User: The target is a putative acetyltransferase from Alphaproteobacteria: MKMPLHIRPLARDDYRAVGRIFFYAIHEGTKGIYSDQQRRAWGSEAIELDRWKARLDHLNGFIAEINHEPVGFFTIDREGYLDLAFVLPSVARMGVGQALLKNVEQWAKDNGATQLTTDASLVAWPFFLKNGWHVTNEEHVERNGVTLTRYKMQKSVR

The starting design is a 94-residue minibinder: SRARYIRPNLSPAGQERAQELFDEVTAKIADIQARIEAAEASGDEDLAEELYAQLGRAQLVQGLLKSFLENKPVNLFQLSSPRDRAIYDELKAL

Backbone model:
Amino acid sequence: MKMPLHIRPLARDDYRAVGRIFFYAIHEGTKGIYSDQQRRAWGSEAIELDRWKARLDHLNGFIAEINHEPVGFFTIDREGYLDLAFVLPSVARMGVGQALLKNVEQWAKDNGATQLTTDASLVAWPFFLKNGWHVTNEEHVERNGVTLTRYKMQKSVR
Amino acid sequence: SRARYIRPNLSPAGQERAQELFDEVTAKIADIQARIEAAEASGDEDLAEELYAQLGRAQLVQGLLKSFLENKPVNLFQLSSPRDRAIYDELKAL
Repeated sequence: MKMPLHIRPLARDDYRAVGRIFFYAIHEGTKGIYSDQQRRAWGSEAIELDRWKARLDHLNGFIAEINHEPVGFFTIDREGYLDLAFVLPSVARMGVGQALLKNVEQWAKDNGATQLTTDASLVAWPFFLKNGWHVTNEEHVERNGVTLTRYKMQKSVR
Repeated sequence: SRARYIRPNLSPAGQERAQELFDEVTAKIADIQARIEAAEASGDEDLAEELYAQLGRAQLVQGLLKSFLENKPVNLFQLSSPRDRAIYDELKAL
């Protein structure tokens, strides 16, 4: 039995759902890839709702729901920069990420972007490669004394 | 904000060698992409996953070489990988 997947525009009142998805995608979804120290440095030790509420005012994107429950979200700006891409581990590999990616790519194209860019995590960069993005740089950034690897990636849209 | 960048400033011989390596990795990327297509068509998900990892690594080398050929600033932290450093050192020695 398949549960319906619904994709809708991200809204300001989604900040609680976004904060929760971000937190659990990092802390649960990157086990075996990042250390506990790296996960705390990236995803914080708690869901920071005030920061998410303020941040969502300036973000465009889409949120995915299954049975009316938010399970993933992606953001993109008008220049084509995909800032956030997170899906709950419980629904990983069910096509949720690909559906969200299609929506943000189309939105950016509709808003005039011809080149999409992102900074992908160790977990996310194979997903982007499979979806036609290519990698241009590997970066090692420090956060709270911990080094995190990320990949600069891009895709042309026509 | 403490990122440090340098320009490669390759000699003509270093530029010629960098172009050779760039052409080689470009051909390897095309080969990997063809092999991905075949692996996915045959349903070999394990092979396809390995090939995507190879693709990403080859694209990183290609991007580094492109930056060298264009004499664009290169992040010193990026050159900490043994592969990237060996390429840089070879090109600078020429």

Where do they meet?

Expert: The target offers a helical patch (Trp125, Pro126, Leu129, Lys130) and a strand running from His134 to Glu142, with Tyr151 nearby. The binder engages them through Tyr52, Gln59 and Leu60 on its second helix and Gln78 on its third. All structures and binding changes here are computed, and none is confirmed by measurement.

User: What does aspartate in place of Phe77 do?

Expert: Phe77, on the third helix, only grazes the target's His140. The design is predicted to bind more tightly and becomes the parent sequence, the base for further mutations. Asp77 makes no lasting contact, so the contacts leave the gain unexplained.

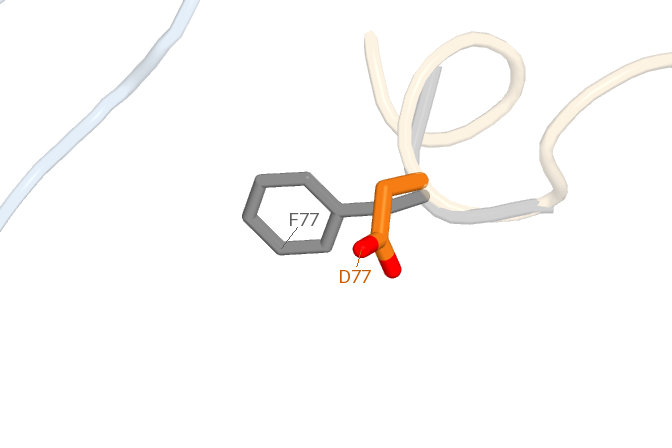
Aspartate (orange) in place of Phe77 (gray, overlaid on the new pose), with target residues, blue elsewhere, too distant to draw. These views use one predicted model apiece and draw its polar contacts as dashes; the text counts only contacts that most of the models share.

User: And lysine in place of Leu60?

Expert: Leu60 rests against the target's Val135, Asn137 and Tyr151. The modelled interaction gets much weaker, so leucine stays. No reliable pose emerges, perhaps because a long, charged side chain fits poorly in this confined spot.

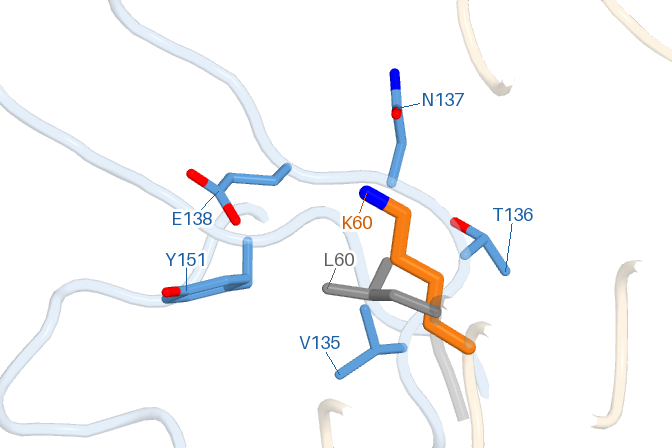
Lysine in place of Leu60, with target residues Val135 to Glu138 and Tyr151.

User: What about leucine in place of Ala53?

Expert: Ala53, on the second helix, just reaches the target's Trp125. Predicted binding tightens, and the mutation is kept. Leu53 lies against the target's Trp125 and Pro126, probably burying more nonpolar surface. That appears to outweigh the loss of binder Asp46's salt bridge to target Arg93, and of the contacts binder Tyr52 and Arg57 make with target Pro126 and Trp125.

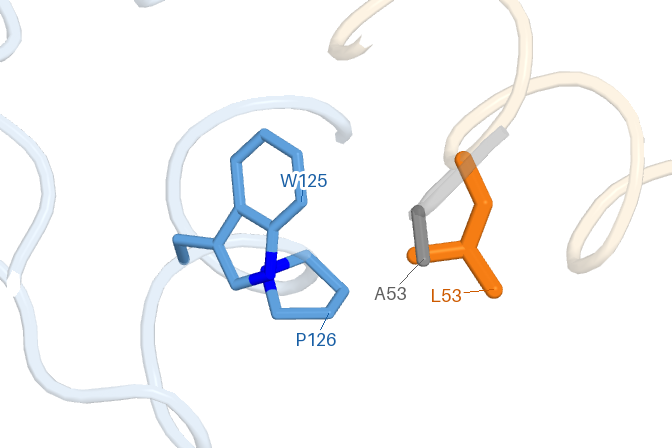
Leucine in place of Ala53, with the target's Trp125 and Pro126.

User: Phenylalanine in place of Leu10?

Expert: Leu10 sits in a loop and has no stable contact with the target. Predicted binding is about the same, and the parent sequence stands. Phe10 finds no partner either, which likely explains the indifference.

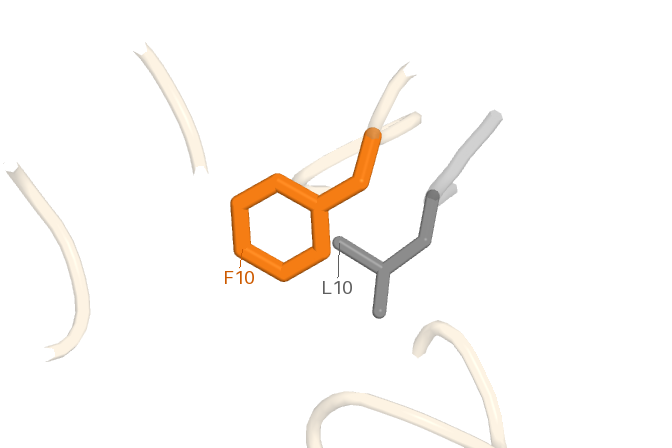
Phenylalanine in place of Leu10, with no target residue near enough to draw.

User: How does methionine in place of Tyr52 fare?

Expert: Tyr52 leans on the target's Leu129 and Lys130. This design is predicted to bind far more weakly and is dropped. Met52 touches the same residues, so the difference may lie in shape: a flexible chain replaces a broad, rigid ring.

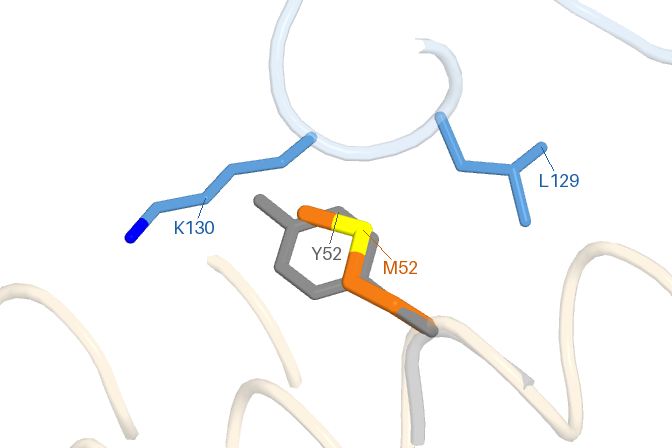
Methionine in place of Tyr52, with the target's Leu129 and Lys130.

User: Tyrosine in place of Leu60?

Expert: In the current parent sequence, Leu60 contacts the target's Trp125, Val135, Asn137, Glu138 and Tyr151. The modelled interaction weakens sharply, so leucine remains. The design has no dependable pose, suggesting that the ring is too large for the space.

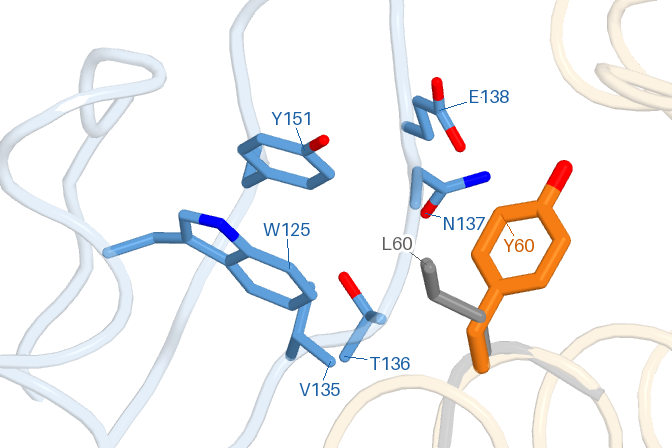
Tyrosine in place of Leu60, overlaid on the parent's pose, with target residues including Trp125, Val135 and Tyr151.

User: And valine in place of Leu60?

Expert: Leucine starts with those same neighbours. Predicted binding hardly changes, and the mutation is not adopted. Val60 retains only the target's Glu138 and Tyr151, which suggests that leucine's other contacts bring little net benefit.

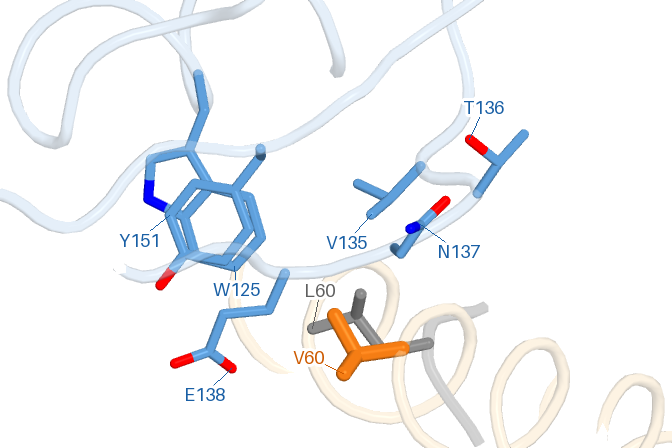
Valine in place of Leu60, with target residues including Glu138 and Tyr151.

User: What happens with glutamine in place of Tyr52?

Expert: The tyrosine ring covers the target's Leu129 and Lys130. The design is predicted to bind much more weakly, so Tyr52 stays. Gln52 touches Lys130 but loses Leu129. Like methionine, it probably cannot reproduce the ring's flat packing surface.

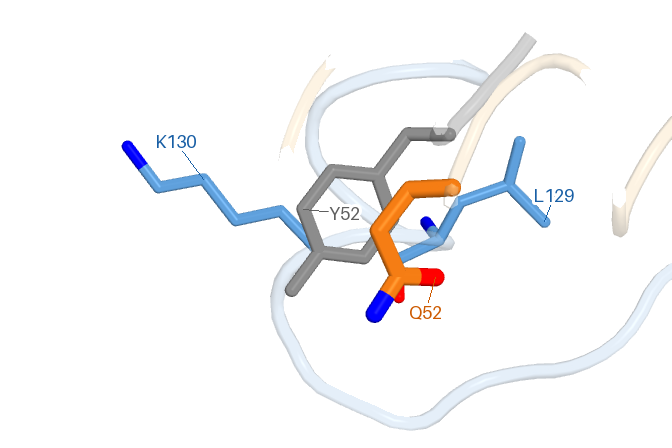
Glutamine in place of Tyr52, with the target's Leu129 and Lys130.

User: Alanine in place of Leu60?

Expert: Leu60 sits among the target's Trp125, Tyr151 and strand residues. The modelled interaction gets stronger, and alanine enters the parent sequence. Ala60 only brushes the strand, but binder Asn75 gains a hydrogen bond to target Glu139. Binder Asp77 now meets target Val141 and forms a backbone-to-backbone hydrogen bond with His140. A small residue at 60 may let the binder settle closer along the strand.

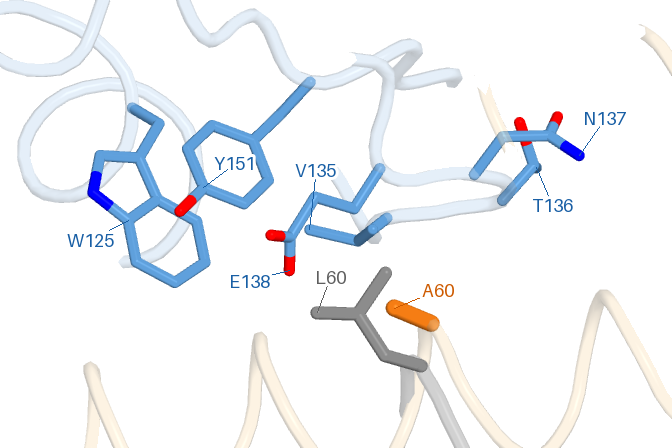
Alanine in place of Leu60, with the target's Trp125, Val135 to Glu138, and Tyr151.

User: What about arginine in place of both Asp77 and Ser80?

Expert: Both are on the third helix. Asp77 touches the target's Val141 and like-charged Glu139, and both residues bond to the backbone of target His140. The design is predicted to bind more tightly, and both mutations carry forward.

The backbone bonds persist, Arg77 lies against Glu139, and Arg80 adds packing against His140, though binder Asn75 loses its hydrogen bond. Relief of charge repulsion or the added packing could be responsible; this design cannot separate them.

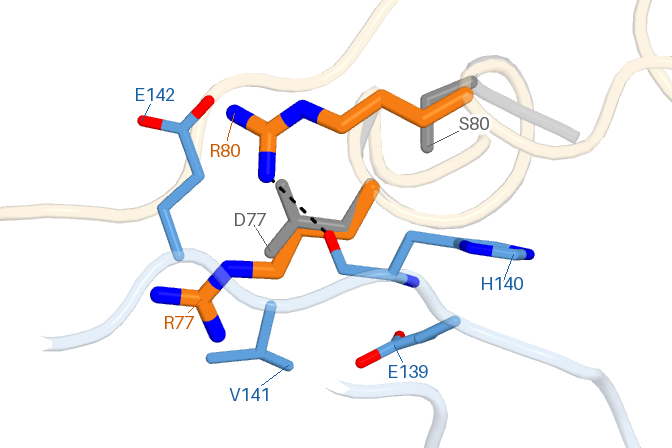
Arginine in place of Asp77 and Ser80, with target residues Glu139 to Glu142.

User: And aspartate in place of Arg77, keeping Arg80?

Expert: Arg77 contacts the target's Glu139 and the His140 backbone. The modelled interaction is essentially unchanged, so Arg77 remains. Asp77 keeps the backbone bond and touches target Glu139, His140 and Val141, while binder Gln78 gains a hydrogen bond to target Asn137. Charge at 77 seems to matter little, pointing to Arg80 as the likelier source of the previous gain.

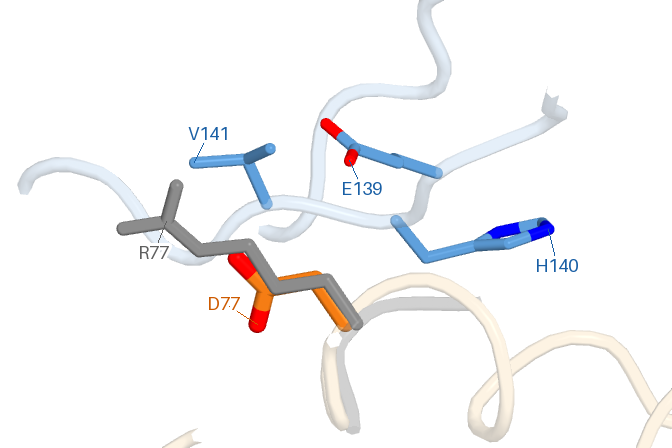
Aspartate in place of Arg77, with the target's Glu139, His140 and Val141.

User: Tryptophan in place of Arg57, together with lysine in place of Asp84?

Expert: Arg57, on the second helix, skims the target's Trp125, and Asp84, on the fourth, skims its Glu138. Predicted binding is far weaker, and neither mutation is kept.

Trp57 meets target Trp125 and hydrogen-bonds to Tyr151, while Lys84 bonds to the Glu138 backbone. However, binder Arg77 loses its hold on target Glu139 and His140, and binder Gln78 moves there from Asn137. The new contacts may come at the price of a poorer fit along the strand, though neither mutation can be blamed alone.

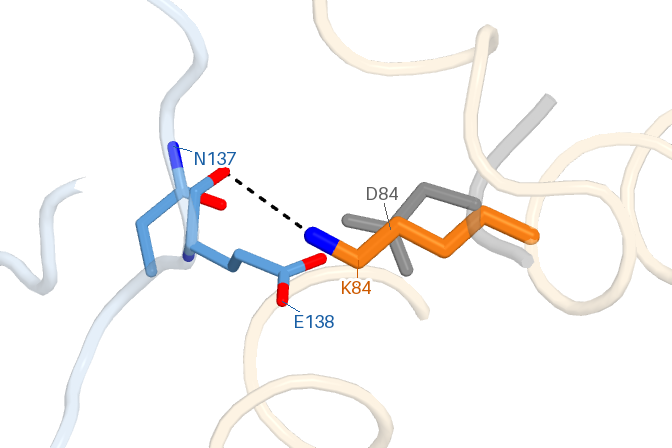
Lysine in place of Asp84, with the target's Asn137 and Glu138.

User: What does threonine in place of Gln59 do?

Expert: Gln59 lies against the target's His134 and Val135 and hydrogen-bonds to the Val135 backbone. The modelled interaction gets much weaker, so glutamine stays. No trustworthy pose results; short, branched threonine probably cannot reach that backbone.

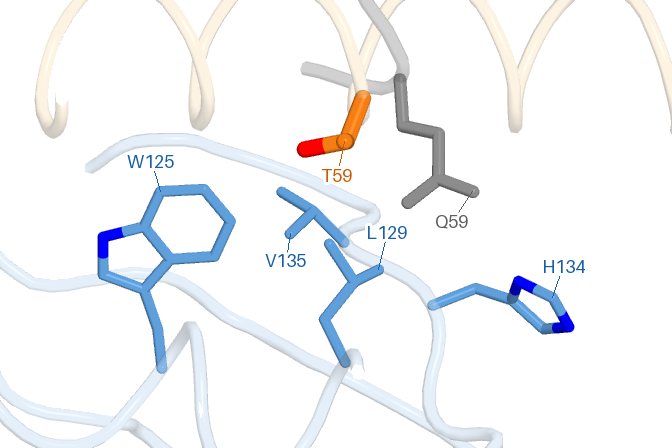
Threonine in place of Gln59, with the target's Trp125, Leu129, His134 and Val135.

User: Asparagine in place of Arg83?

Expert: Arg83, on the fourth helix, forms a salt bridge with the target's Glu138. The design is predicted to bind more weakly and is set aside. Shorter, neutral Asn83 has no persistent contact, so the lost charge pair is the likely cause.

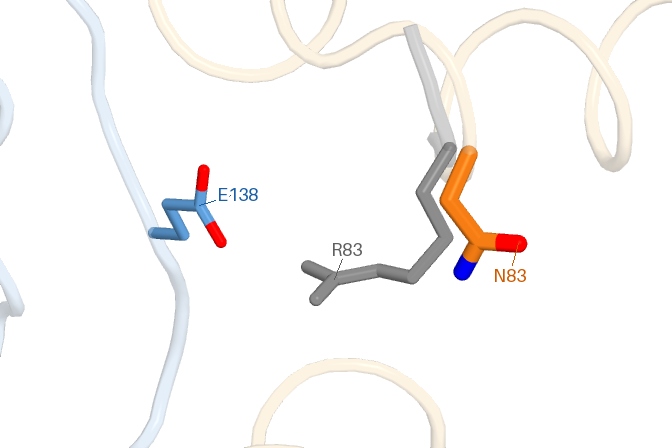
Asparagine in place of Arg83, with the target's Glu138.

User: How about aspartate in place of Gln59?

Expert: Gln59 supplies the bond to the target's Val135 backbone, beside His134. Predicted binding falls steeply, and the parent sequence is unchanged. The pose is again uncertain. Aspartate, like threonine, is probably too short, and it also lacks glutamine's amide hydrogen-bond donor.

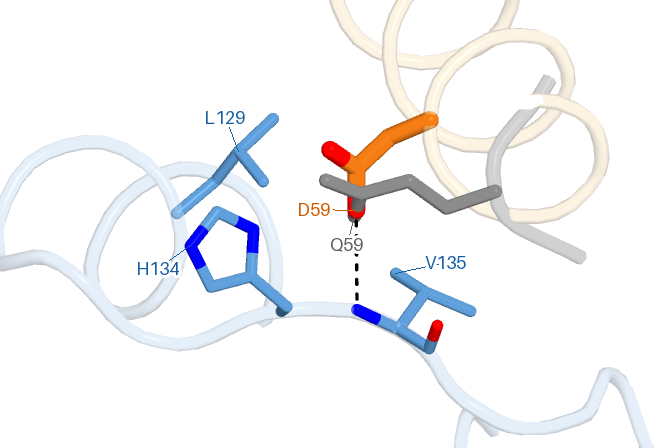
Aspartate in place of Gln59, with the target's Leu129, His134 and Val135.

User: Lysine in place of Gln78?

Expert: Gln78 rests on the target's Asn137. The modelled interaction becomes far weaker, so glutamine is retained. Lys78 forms a salt bridge with target Glu139, but binder Arg77 loses both its contact there and its backbone bond to His140. The new charge pair seems to displace something more valuable.

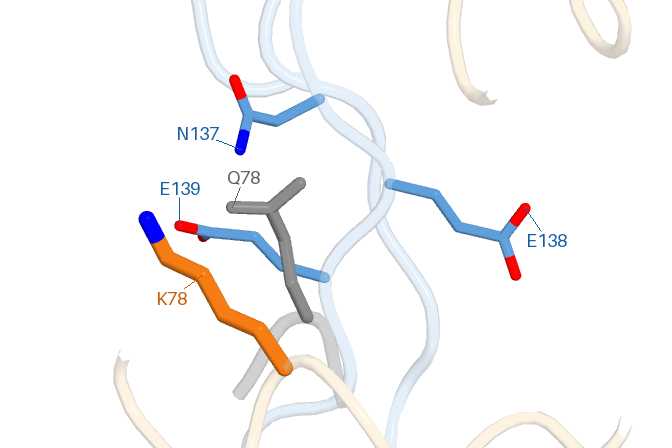
Lysine in place of Gln78, with the target's Asn137, Glu138 and Glu139.

User: Tyrosine in place of Gly56?

Expert: Gly56, on the second helix, lightly contacts the target's Trp125, Leu129 and Val135. The design is predicted to bind much more weakly, and glycine stays. No convincing pose appears, probably because a ring has no room where the helix approaches so closely.

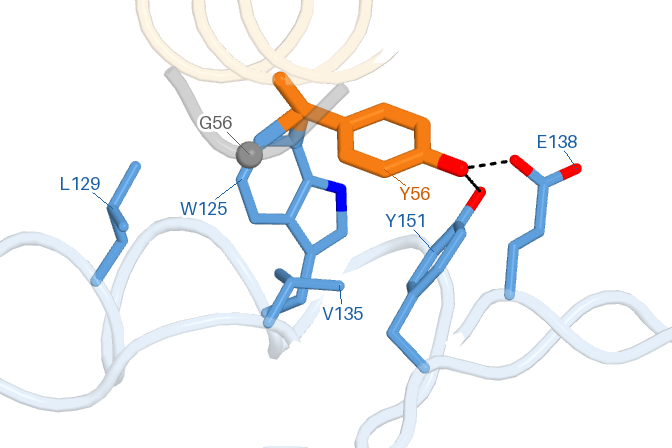
Tyrosine in place of Gly56, with target residues including Trp125, Leu129 and Val135.

User: Which design ranks highest overall?

Expert: The one carrying Leu53, Ala60, Arg77 and Arg80: SRARYIRPNLSPAGQERAQELFDEVTAKIADIQARIEAAEASGDEDLAEELYLQLGRAQAVQGLLKSFLENKPVNLRQLRSPRDRAIYDELKAL

It is predicted to bind far more tightly than the start. Its interface is confidently modelled and also includes a salt bridge from binder Glu49 to target Lys130.

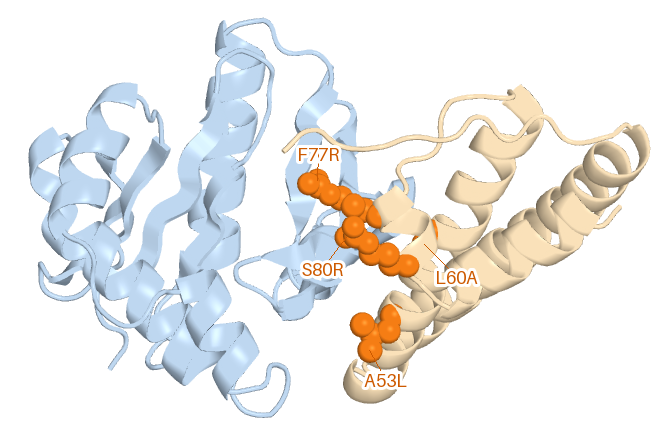
The whole complex, with the target pale blue, the binder pale orange and side chains that differ from the start as orange spheres.

User: What does this target want from a binder?

Expert: Against the target's helical patch, the predictions favor an aromatic ring at binder position 52 and a nonpolar side chain such as leucine at 53. They favor small residues where the second helix comes close: glycine at 56 and alanine at 60.

Along the target's strand, they favor binder Gln59 reaching the Val135 backbone, Gln78 beside Asn137, Arg80 against His140 and Arg83 paired with Glu138. Position 77 accepts arginine or aspartate, both of which keep the backbone bond to His140.

They argue against bulk at 56 or 60, flexible replacements for Tyr52, shorter side chains at 59 or 83, and new contacts that cost position 77 its backbone bond.